# Reading an antibody interface with an HMA domain

The target, an HMA domain-containing protein from a Porphyromonadaceae bacterium: MQKSIYHIEKMDCPSEEQLIRMKLEPMEGIQSLVFDLPGRTLEVYHTADADAILSALETLQLQSTRGGGFHHCRERGVPHIAVG

The starting antibody Fv: VH: QVQLQQPGAELVKPGASVKLSCKASGYDFTYSIMHWVKQRPGRGLEWIGRIIPFNGRTAYNEKFKSKATLTVDKPSSTAYMALSSLTSADSAVYYCARDPLFGPVAMDYWGQGTTLTVSS VL: QAVVTQESALTTSPGETVTLTCRSSTGAVTGGDLANWVQEKPDHLFTGLIGGTSKRVPGVPARFSGSLIGDKAALTITGGQTEDEAIYFCALHDSGLWVFGGGTKLTVL

The site spans two helical stretches of the target, S15 to K23 and D51 to L60, and loop residues including K10, P26 and Q61. Antibody residues are marked VH or VL, and unmarked residues are the target's. Numbering is sequential along each chain. All structures and binding effects are computed estimates that await experimental testing.

## 1. VH L101→G

VH L101, in CDR-H3, rests against target L19 and M22. What verdict would you give glycine here?

Unfavourable; predicted binding goes down. No reliable pose emerges, and the likely cost is lost hydrophobic contact.

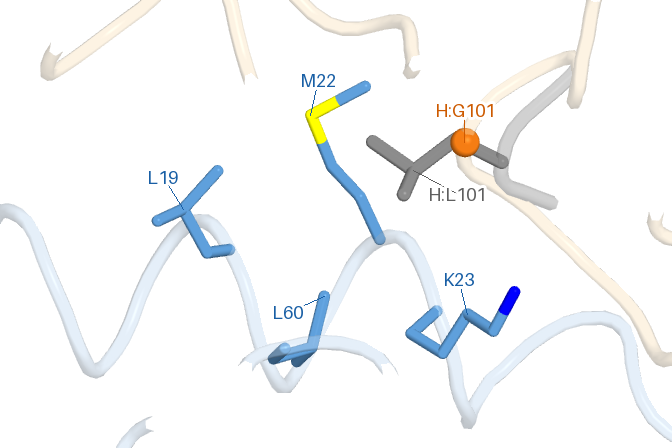
VH L101→G near target L19, M22, K23 and L60, with the old side chain gray, the new orange and target residues blue. Only one of the repeated predictions is pictured each time, with dashes for its possible hydrogen bonds; some don't hold up in repeat predictions, and the text doesn't count them.

## 2. VL L34→F

VL L34, in CDR-L1, lies against target S55. What happens to binding with phenylalanine?

It likely falls sharply. The mutant cannot be placed with confidence, perhaps because the ring is too bulky beside the helix.

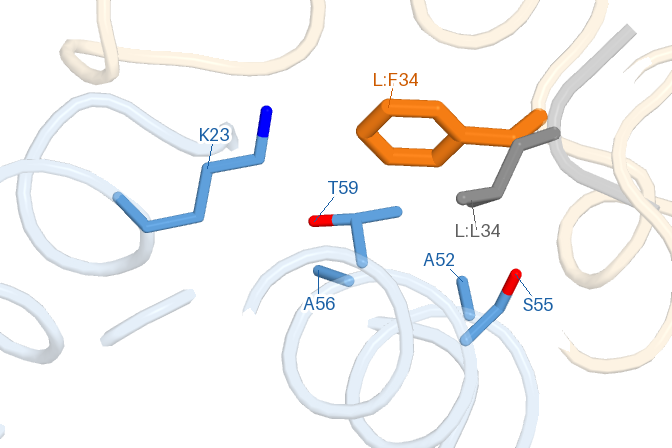
VL L34→F near target A52, S55, A56 and T59.

## 3. VL H93→L

VL H93, in CDR-L3, touches target S55 and T59. Your verdict on leucine?

Detrimental, as modelled. The binding pose is uncertain, but histidine may suit these hydroxyl-bearing neighbours better than a purely hydrophobic side chain.

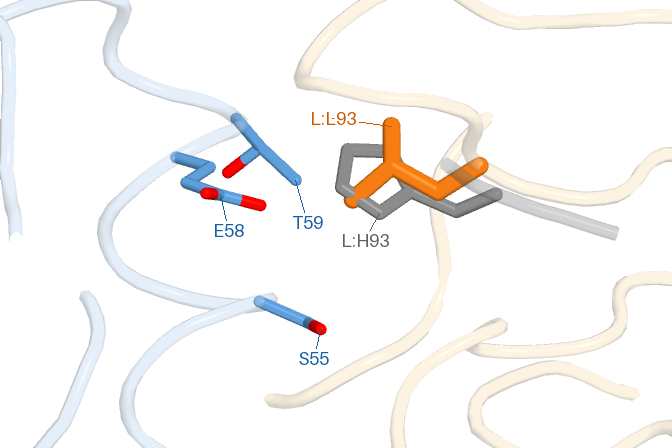
VL H93→L near target S55, E58 and T59.

## 4. VH D99→K

VH D99, in CDR-H3, grazes target K23. Does lysine weaken or strengthen the association?

It is predicted to weaken it, leaving no dependable pose. Reversing the charge plausibly turns attraction to K23 into repulsion.

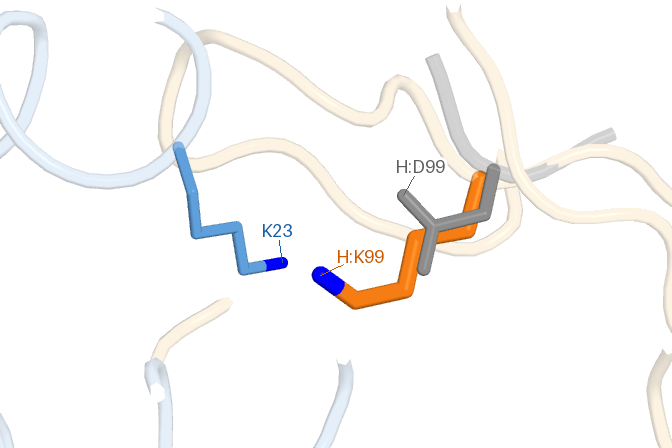
VH D99→K laid onto the parent's pose, beside target K23.

## 5. VL G32→K

VL G32, in CDR-L1, hydrogen-bonds through its backbone to target S55. By your best estimate, does lysine strengthen, weaken or preserve binding?

It strengthens it, by this prediction, and joins the parent sequence. The backbone bond survives while the side chain meets D51, whose opposite charge probably helps.

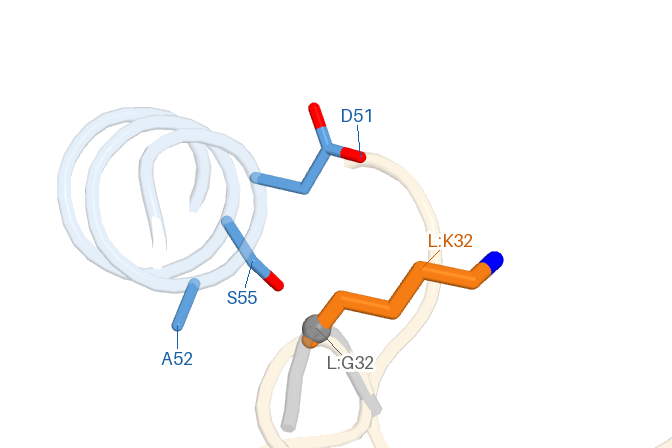
VL G32→K near target D51, A52 and S55.

## 6. VH I33→Y

VH I33, in CDR-H1, only brushes target T59 and L60. How does tyrosine change affinity?

It probably lowers it in the model. Tyrosine settles against L60 and VH R57 reaches L62, so the contacts do not explain the decline.

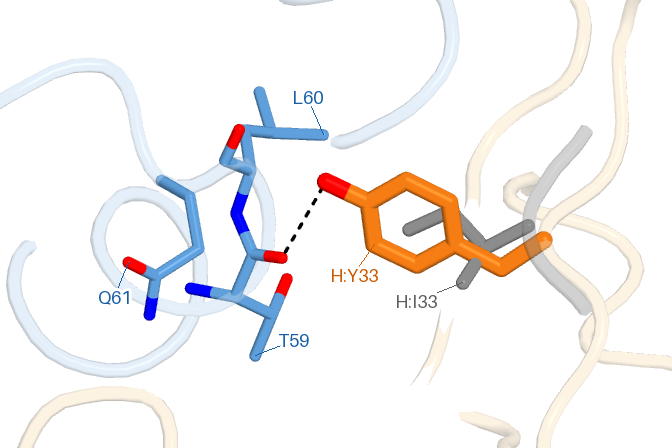
VH I33→Y near target T59, L60 and Q61.

## 7. VL L34→H

VL L34 contacts target S55 in the parent sequence. How would you judge histidine here?

Strongly unfavourable; predicted binding drops steeply, with no trustworthy pose. Both a polar and a nonpolar ring fare badly, suggesting that leucine's shape matters.

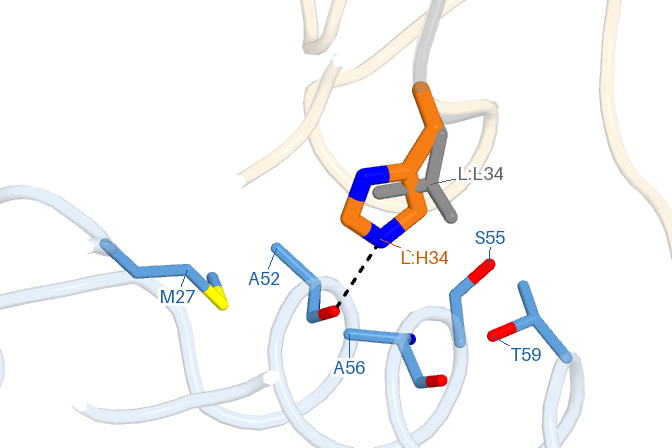
VL L34→H near target M27, A52, S55 and T59.

## 8. VH G103→W

The backbone of VH G103, in CDR-H3, hydrogen-bonds to target K23, including its main chain. What happens to binding with tryptophan?

It is expected to go down. The ring reaches M27 and A56, but the K23 bonds vanish and VH Y31 leaves L19. The added packing apparently cannot replace a close backbone approach.

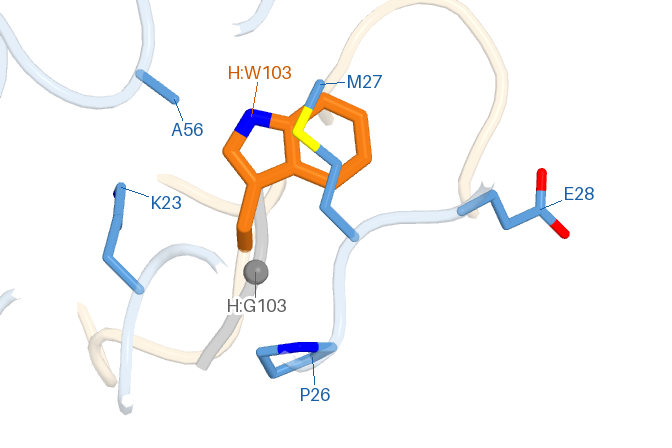
VH G103→W near target K23, P26, M27 and A56.

## 9. VH P100→F

VH P100, in CDR-H3, makes no lasting contact with the target. Your verdict on phenylalanine?

Detrimental, by prediction. The new residue's backbone bonds to K23, VH V105 touches K23, and VL K55 forms a salt bridge with E28. However, VH G103 loses its main-chain pairing with K23, and VH Y31 loses L19. Proline may hold the loop in a useful shape.

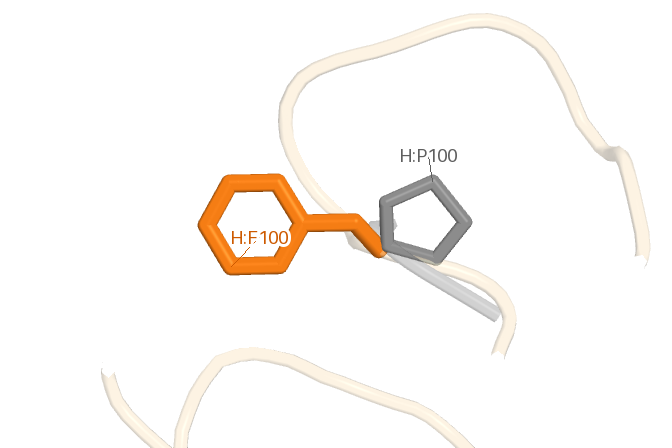
VH P100→F, with the parent laid onto the new pose and no target residue close enough to draw.

## 10. VH L101→V

In the current parent sequence, VH L101 leans on target M22. Does valine weaken or strengthen the association?

It strengthens the modelled association and is carried forward. Valine touches M22 and K23, while VH Y31 gains Q18 and VH F102 gains P26. Given the glycine result, this position seems to need a hydrophobic side chain, with a compact one letting its neighbours settle closer.

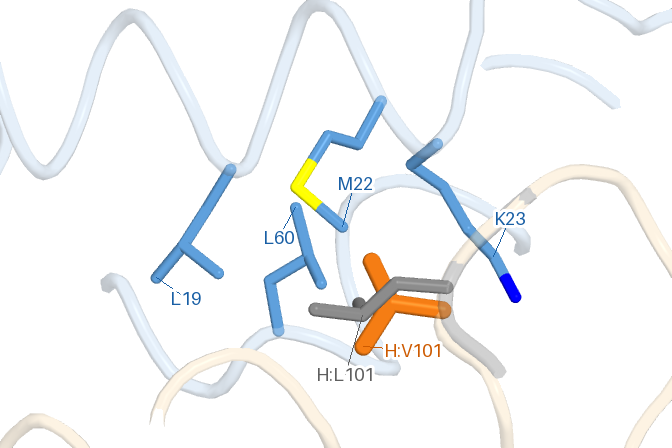
VH L101→V near target L19, M22, K23 and L60.

## 11. VH I52→S

VH I52, in CDR-H2, sits against target L60. Would you expect serine to strengthen, weaken or preserve binding?

It roughly preserves it, as computed, and the parent sequence keeps isoleucine. Serine holds no stable contact and VH F102 loses M22, suggesting that the lost contacts contribute little.

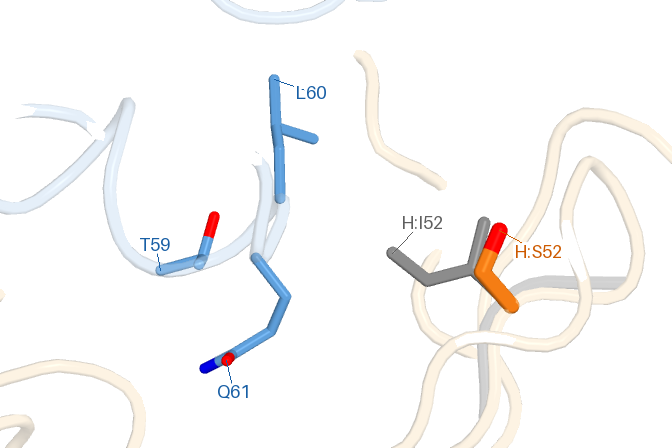
VH I52→S near target T59, L60 and Q61.

## 12. VH G103→V

VH G103 now pairs with the backbone of target M22 and K23, and also bonds to the K23 side chain. How does valine change affinity?

It lowers predicted affinity. Valine merely skims K23, VH F102 loses P26, and VL S95 loses its backbone bond to E58. As with tryptophan, a side chain probably holds the loop away.

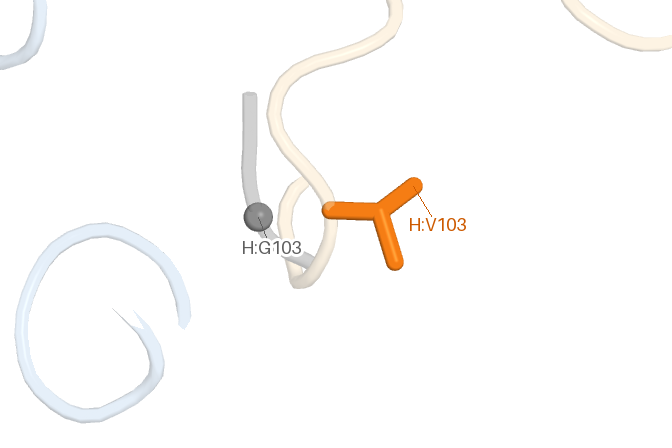
VH G103→V, with the parent laid onto the new pose and no target residue within drawing range.

## 13. VH P100→M

VH P100 now lightly brushes target M22. What verdict would you give methionine?

Very unfavourable; computed binding falls a long way. Methionine also just brushes M22, and the VL S95 backbone bond to E58 disappears. These changes hardly explain so large a drop, which may again reflect the loss of proline's rigidity.

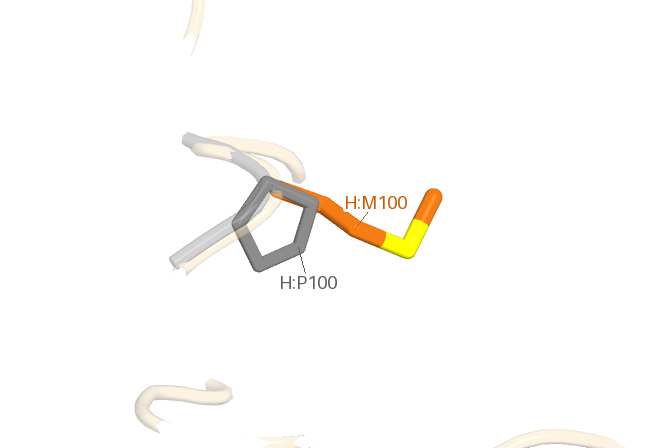
VH P100→M, with no target residue near enough to show.

## 14. VH R50→M

VH R50, in CDR-H2, hydrogen-bonds to the backbone of target E58 and T59 and touches Q61. What happens to binding with methionine?

It is predicted to rise greatly, and this mutant becomes the parent sequence. Methionine keeps only the Q61 contact. The VL G96 backbone gains a bond to Q61, while VL H93 loses its bond to S55. Burying arginine's charge may cost more than its hydrogen bonds repay.

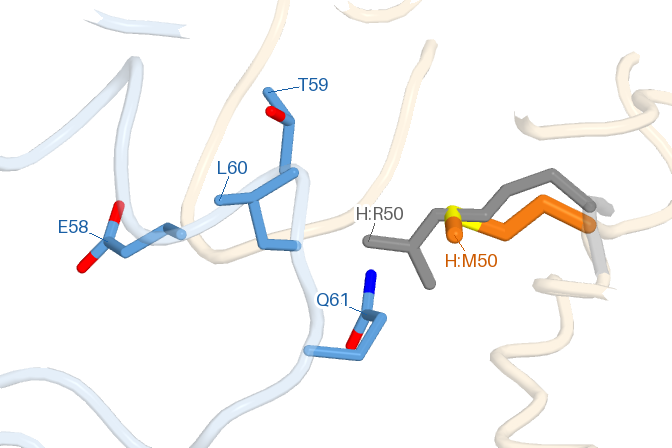
VH R50→M near target E58, T59, L60 and Q61.

## 15. VL G31→S

VL G31, in CDR-L1, scarcely reaches target A52. Your verdict on serine?

About neutral, as modelled, so glycine stays. Serine hydrogen-bonds to D49, but a bond at the rim may simply replace one with water.

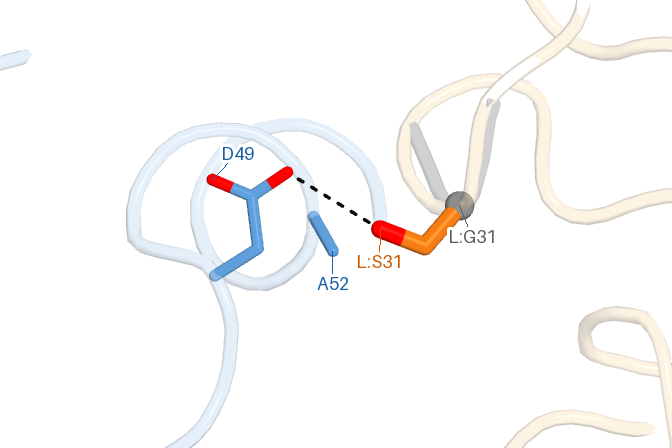
VL G31→S near target D49 and A52.

## What this target wants

The best design combines VL G32→K, VH L101→V and VH R50→M. It is predicted to bind far better than the start, with a confidently modelled interface.

Its sequence: VH: QVQLQQPGAELVKPGASVKLSCKASGYDFTYSIMHWVKQRPGRGLEWIGMIIPFNGRTAYNEKFKSKATLTVDKPSSTAYMALSSLTSADSAVYYCARDPVFGPVAMDYWGQGTTLTVSS VL: QAVVTQESALTTSPGETVTLTCRSSTGAVTGKDLANWVQEKPDHLFTGLIGGTSKRVPGVPARFSGSLIGDKAALTITGGQTEDEAIYFCALHDSGLWVFGGGTKLTVL

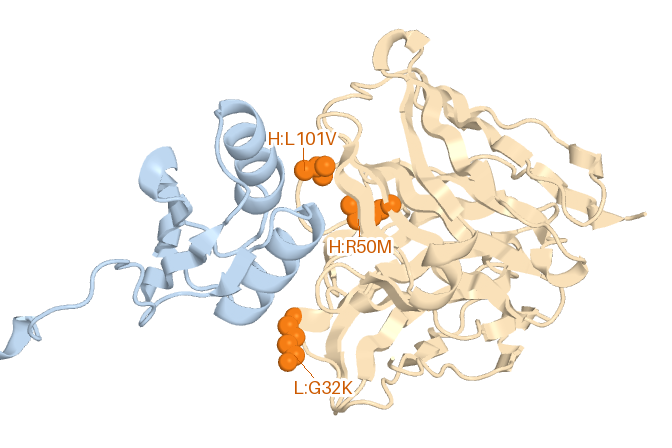
The final complex, with the target pale blue, the binder pale orange and the side chains changed from the start as orange spheres.

Around target L19 to P26, the predictions favour a close-fitting CDR-H3: proline at VH 100, compact hydrophobic valine at VH 101, and glycine at VH 103 for backbone pairing with M22 and K23. Aromatic VH Y31 and VH F102 add packing, though neither is varied here.

Along target D51 to Q61, they favour lysine at VL 32 beside D51, leucine at VL 34 and histidine at VL 93 against S55, and uncharged methionine at VH 50 beside Q61. VH 52 and VL 31 tolerate serine.

They disfavour rings at VL 34, tyrosine at VH 33, lysine at VH 99 near target K23, removing the side chain at VH 101, and replacing VH P100 or VH G103. Extra contacts alone do not ensure better predicted binding, especially when they disrupt CDR-H3's backbone pairing.